# Reshaping a nanobody's interface with Cmr5

The target is the CRISPR type III-B/RAMP module-associated protein Cmr5 from a Candidatus Bathyarchaeota archaeon.

Target sequence: MEALNYPKILVEKFYRLAFNRNFAEAERLLGRIKNRLPKGDWGKGFLAALEGVLAACRTRDDKYVFVNKLPNDKKQLLKAAKDFRLRKESQVSSDFDKGFFTAWEYLAKIMAEGKVKRPS

Starting nanobody, numbered sequentially along the chain: EVQLQESGGGLVQAGGSLRLSCAASGSISSTSNMGWYRQAPGKQREVVAVITFTGTINYVDSVKGRFTISRDNAKNTVYLQMNSLKPEDTAVYYCNVRDPFDPDYDEWGKGTLVTVSS

In silico complex, binder last:
């Protein structure tokens, strides 16, 4: 298993800003994160997942509120992180898929650690 | 459970075009990614194109500029427009719908054969 380099501290801050509805700052930080992601499809997939989180947090309607699909306790969050990891490591997963699921795996992990709290 | 059915495959000369369709038997999860994969004889199944549930699209390099993925959410259908086909595009093409938030929601179609003759 090989972890690709991404700016974990900036990504954690991005998730916190987005969940706290500080969208202007989150969007500016997303631009800085983009510049530090690996080039190619992995980075594009990772970025697509972050952009999806930001878009979903902006929506007051529950139409695209995937945050309600995220578990709300530590054990279930760790299980979700494992599920994301298994899917990114699937033999049919592209580099785009691997980046995409890595961003979601990381979110589930930092939520389980209490570093980012699900919006109420 | 959602069942996927591909159509539109067939025999075509190099340089030609085909349009693949993948119809779902019922509603697709609003958080599902959709994609096209292909498997040539003796090779592993590989990604061709993915469209995420937020609308971001990605293609494998060998098909960029030639293939276009799209979806019609109202019809629960995903499409692959294939132009400028080459013999190396010959494969069975599979549709996939995958919900990141539900590991049991990972559905594959039965496949449709595309043969590109020189």

All structures and changes in binding here are computational predictions, not measurements.

## CDR3 and the surface around target R87

The first candidate is F53→L + R98→N. Binder F53, in CDR2, only grazes target F66, F100 and W104, while R98, in CDR3, forms a salt bridge with target D97 and rests on target F101. The pair is predicted to be very harmful and is dropped. No reliable pose emerges, so contacts cannot show which swap is responsible.

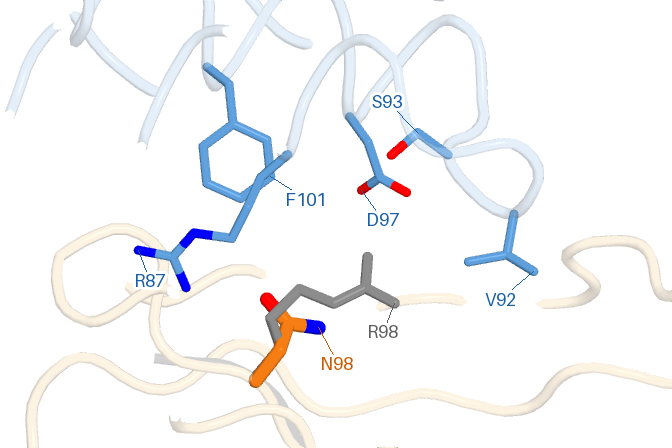
R98→N overlaid on the earlier pose near target D97 and F101, with the old side chain gray, the new one orange and target residues blue. These views use one predicted model apiece and draw its polar contacts as dashes; only those that persist from model to model count as bonds in the text.

Next comes P103→N, at a proline that brushes target D83 and R87. The swap is predicted to be harmless but is not kept. Asparagine sits more closely against both residues, a gain perhaps cancelled by losses elsewhere, including binder P100's backbone hydrogen bond to target R87.

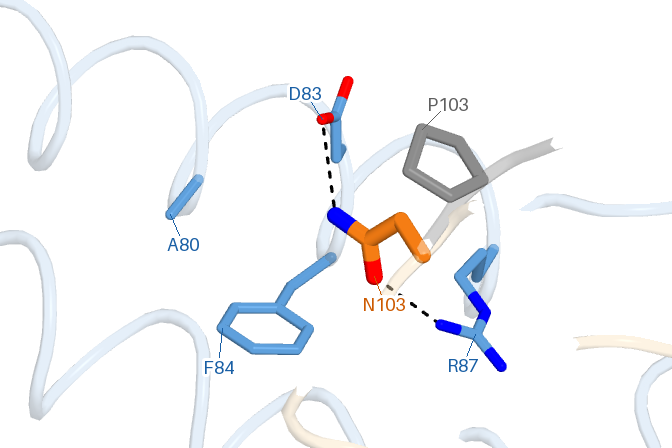
P103→N beside target D83 and R87.

In D99→E + F101→M, the old aspartate pairs with target K69, and the old phenylalanine lies among target F66, K69, L70, F84 and W104. The candidate ties in silico with the starting design, which stays. Methionine retains most of the hydrophobic contacts. Glutamate loses the salt bridge, but binder D102 picks up target K69, which may compensate.

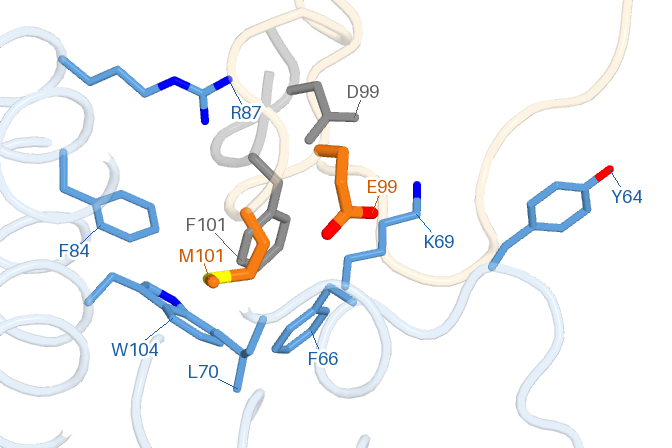
D99→E + F101→M among target F66, K69, L70 and W104.

F101→L changes the same binder ring on its own. By the model, binding is about as likely as before, and phenylalanine stays. Leucine reaches target F66, K69 and W104 but not L70 or F84, so a smaller hydrophobic side chain seems sufficient in this setting.

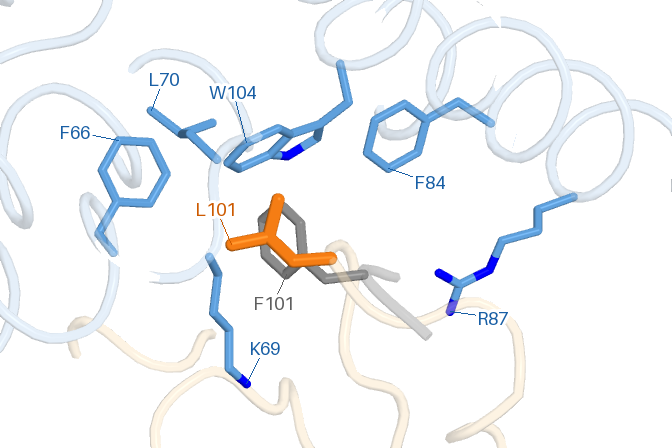
Binder F101→L against target F66, K69 and W104.

R98→L + P103→L replaces both the arginine paired with target D97 and the proline at the edge of target D83 and R87. This candidate outperforms the start in silico and becomes the best design so far. The pose shifts, with L98 lying against target F101 and L103 reaching target A80 and F84. Hydrophobic packing plausibly outweighs the lost salt bridge, though neither swap can be credited alone.

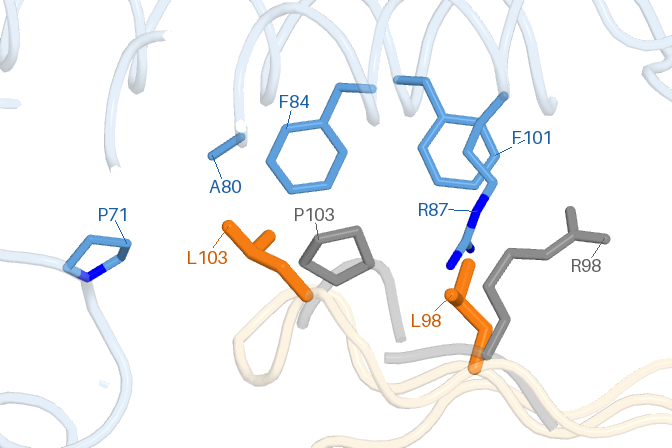
R98→L + P103→L near target A80, F84 and F101, with the old binder overlaid on the new pose.

L98→I alters the branching of the side chain resting on target F101. It is predicted to be harmless, and leucine is retained. Isoleucine touches target R87 and F101, while binder L103 leaves target A80. Either aliphatic shape apparently fits.

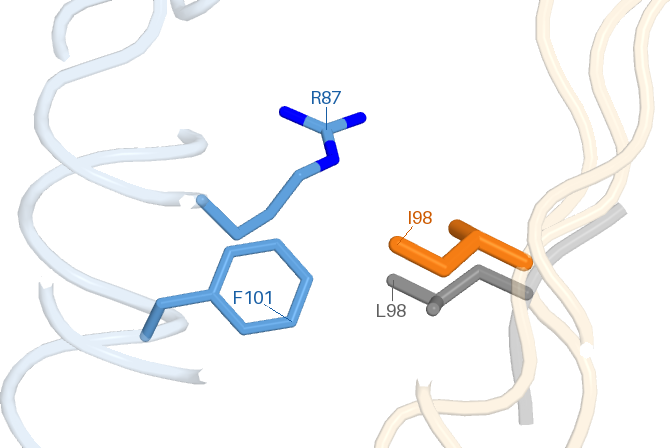
L98→I beside target R87 and F101.

D99→G removes the binder carboxylate that pairs with target K69. The result is far less likely to bind, by the model, and is discarded. There is no dependable pose to inspect, but lost charge or a floppier loop could be the cause. The glutamate tolerated earlier would have avoided both.

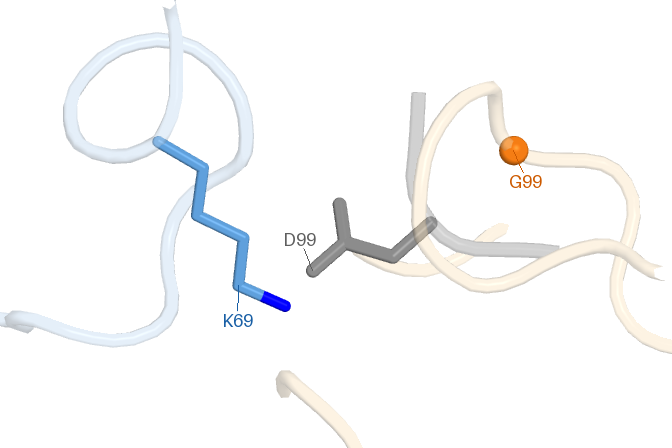
D99→G near target K69.

P100→L + Y105→G changes a proline lying on target F100 and W104 and a tyrosine that skims target R87. Together they are predicted to be helpful, and both carry forward. L100 keeps the proline's aromatic partners, G105 makes no lasting contact, and binder N33 and T52 now meet target F100. Leucine may fit the rings better, or glycine may let the loop settle; this candidate cannot separate the two.

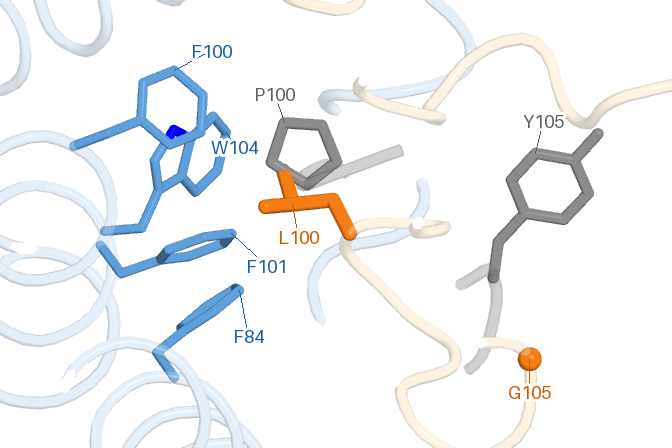
P100→L + Y105→G with target F100, F101 and W104.

## The loops facing the target's aromatic patch

T52→S takes a methyl group from a CDR2 residue nestled against target F96 and F100. It underperforms the best design so far by a wide margin in silico, so threonine stays. Serine holds no stable contact, the pose moves, and binder T56 leaves target A48. That small methyl group probably helps seat the loop on the aromatic rings.

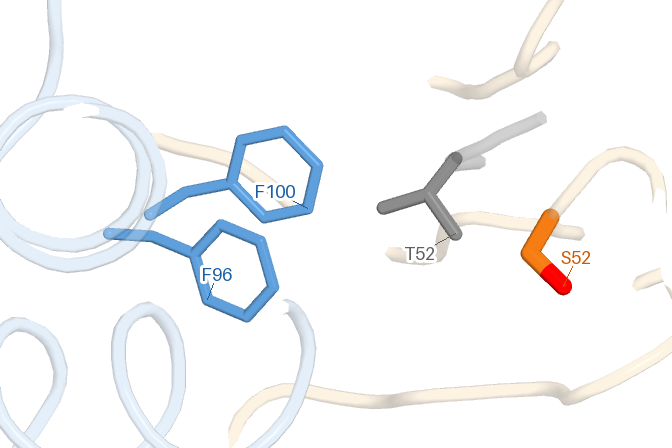
T52→S beside target F96 and F100.

In CDR1, T31→D + N33→G replaces a threonine that hydrogen-bonds to and leans on target K69, and an asparagine touching target F100. The combination is predicted to be strongly harmful and is rejected. An aspartate near a lysine might look attractive, but no trustworthy pose results, leaving the cause unresolved.

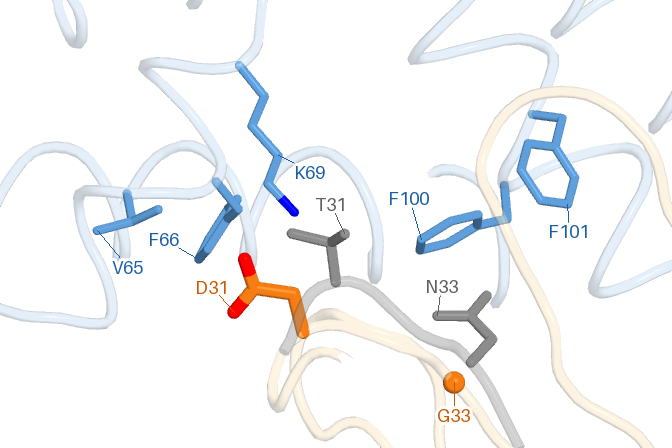
T31→D + N33→G overlaid on the earlier pose near target K69 and F100.

F101→L + L103→N revisits the binder ring among target F66, K69, L70, F84 and W104, along with the leucine now resting on target D83 and R87. The model makes this candidate less likely to bind, and it is set aside. L101 touches only target K69, N103 only target R87, and CDR1 loses its hydrogen bonds to that lysine. Each new residue was tolerated singly in the starting design, so the cost may come from combining them or from the remodelled loop.

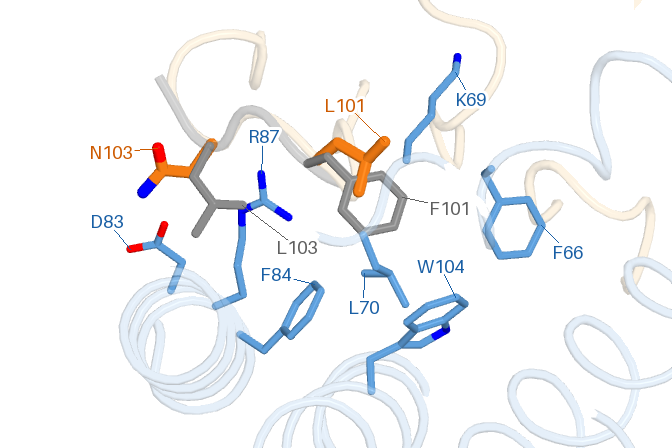
Binder F101→L + L103→N near target F66, K69, D83 and R87.

N33→H puts a ring at the CDR1 position touching target F100. It performs about equally in silico and is not adopted. Histidine adds a hydrogen bond to target D97 and contact with target F101. Why these bring no gain is unclear, though burying a polar group costs it favorable interactions with water.

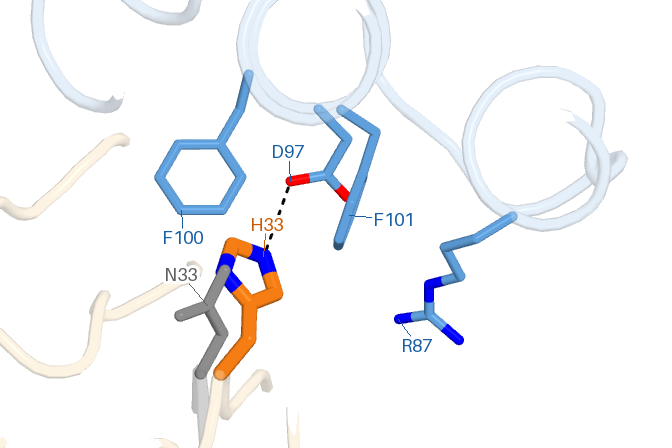
N33→H beside target D97, F100 and F101.

F53→W enlarges a CDR2 ring that makes only glancing contact with target F100 and W104. The candidate is more likely to bind, by the model, and becomes the best design so far. Tryptophan presses against target A56, F66 and W104, probably filling space that phenylalanine left open. Because it is the only change, this swap earns the credit.

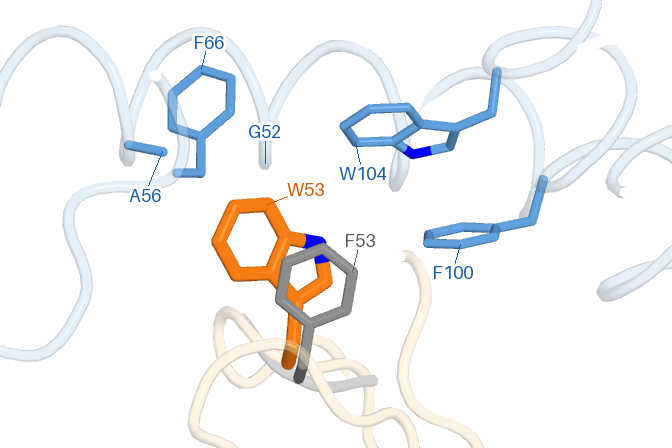
F53→W among target A56, F66 and W104.

## The flanks of CDR2 and the length of CDR3

S30→M + N58→W alters a CDR1 serine with no regular partner and a CDR2 asparagine lying on target F96. The pair underperforms in silico and is left behind. M30 just reaches target D62, while W58 keeps target F96, adds target S94 and hydrogen-bonds to target D41. These added contacts do not explain the decline.

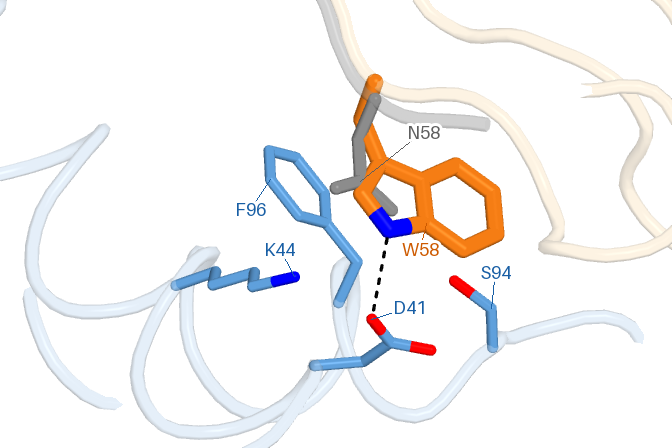
N58→W near target D41, S94 and F96.

T56→F + D106→W introduces aromatic rings where threonine meets target A48 and aspartate grazes target R87. This is predicted to be harmful, and neither swap is kept. F56 adds target F96 and W106 lies against target R87, but framework Y37 loses target V92. The extra bulk may disturb how the nanobody sits.

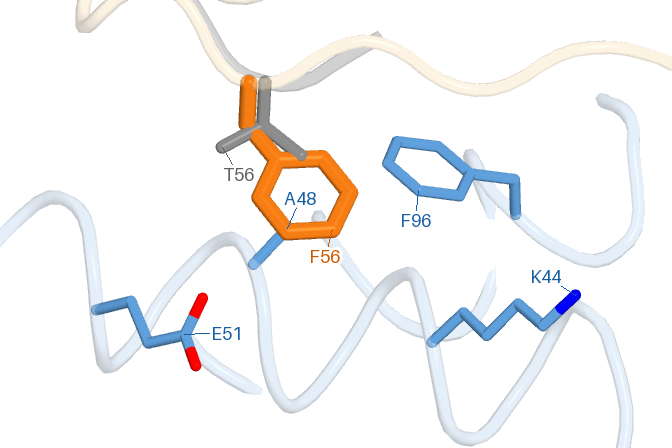
T56→F beside target A48 and F96.

F101→W expands the binder ring held by target F66, K69, L70 and W104. By the model, binding becomes less likely, so phenylalanine remains. Tryptophan reaches target P71 and F84 but gives up target F66, and binder L103 loses target F84. Since the smaller methionine and leucine were tolerated early on, this site may have an upper size limit.

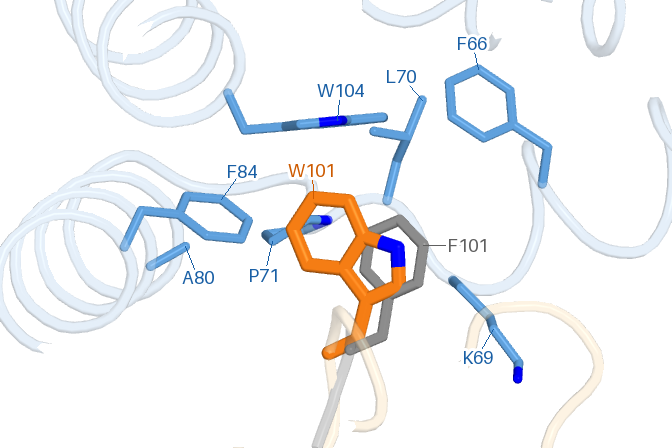
Binder F101→W among target F66, P71, F84 and W104.

At the base of CDR3, N96→S shortens a binder residue that scarcely meets target R87. The candidate underperforms severely in silico and is dropped. Serine has no persistent target contact. Farther away, binder T52 loses target F96 and F100 and binder Y37 loses target V92, although binder D61 gains a salt bridge to target K44. The asparagine may support the binder's own loop geometry.

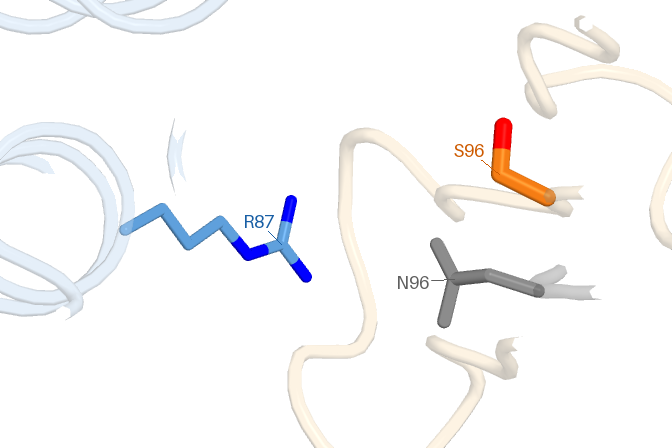
N96→S near target R87.

## CDR1 beside target K69

S29→R replaces a serine that hydrogen-bonds to target K69. The swap is predicted to be harmful, and serine stays. Arginine brings a positive charge close to the lysine, and binder T31 also loses its hydrogen bond there. Repulsion is the likely explanation.

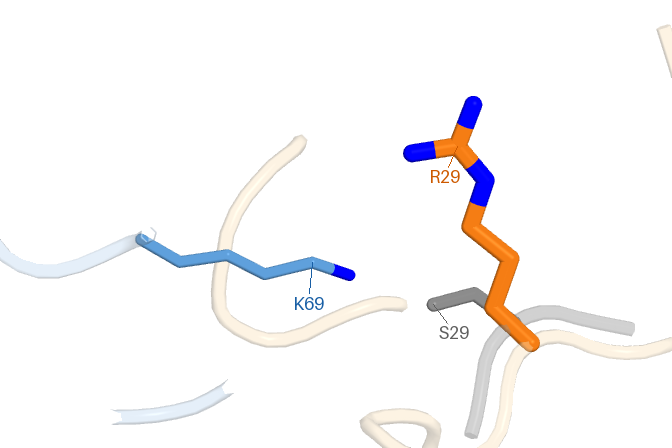
S29→R beside target K69.

S30→E adds a negative charge at the neighboring binder position, which has no consistent target contact. It is predicted to be harmless but is not carried forward. Glutamate finds no partner either, presumably because it faces solvent.

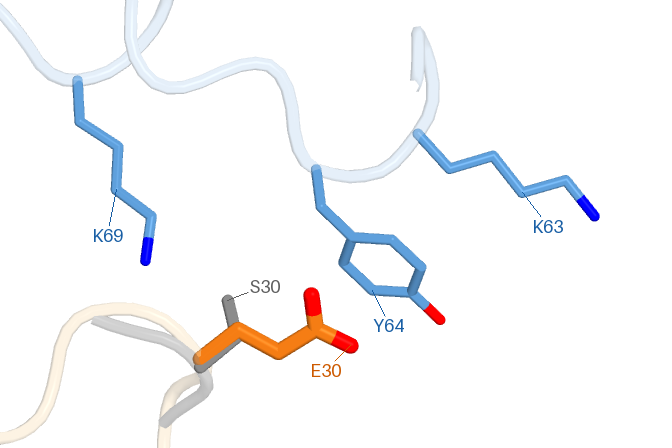
S30→E with target K63, Y64 and K69.

## The interface as a whole

The best design overall carries F53→W + R98→L + P100→L + P103→L + Y105→G. By the model, it is far more likely to bind than the start, and its interface is predicted with confidence.

Final sequence: EVQLQESGGGLVQAGGSLRLSCAASGSISSTSNMGWYRQAPGKQREVVAVITWTGTINYVDSVKGRFTISRDNAKNTVYLQMNSLKPEDTAVYYCNVLDLFDLDGDEWGKGTLVTVSS

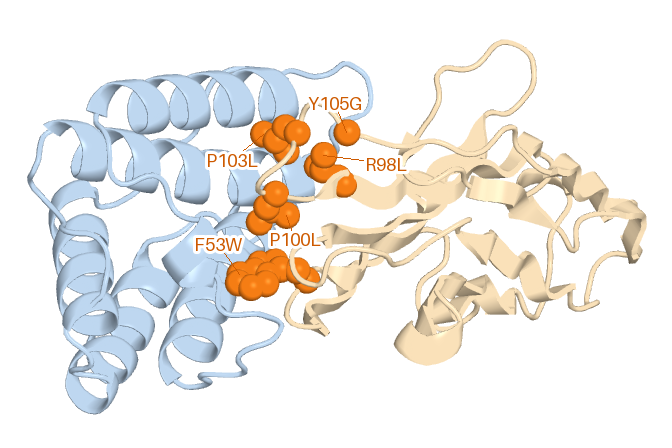
The final complex, with the target pale blue, the binder pale orange and side chains that differ from the start as orange spheres.

The predictions favor well-fitted hydrophobic side chains over Cmr5's aromatic surface. On the binder, that means tryptophan at 53 against target A56, F66 and W104, and phenylalanine at 101 beside target F66 and L70. Leucines at 98, 100 and 103 complete the packing, though each arrived in a paired swap, and isoleucine also serves at 98.

They also favor keeping several small or polar binder residues: T52 against target F96 and F100, N96 at the base of CDR3, and S29, T31 and an acidic residue at 99 around target K69.

The changes to avoid, by the model, are a positive charge at binder position 29, glycine at 99, serine at 52 or 96, and tryptophan at 101. Candidates with large aromatics at 56, 58 or 106 also fare worse despite added contacts, so extra bulk appears to pay only where there is a gap to fill.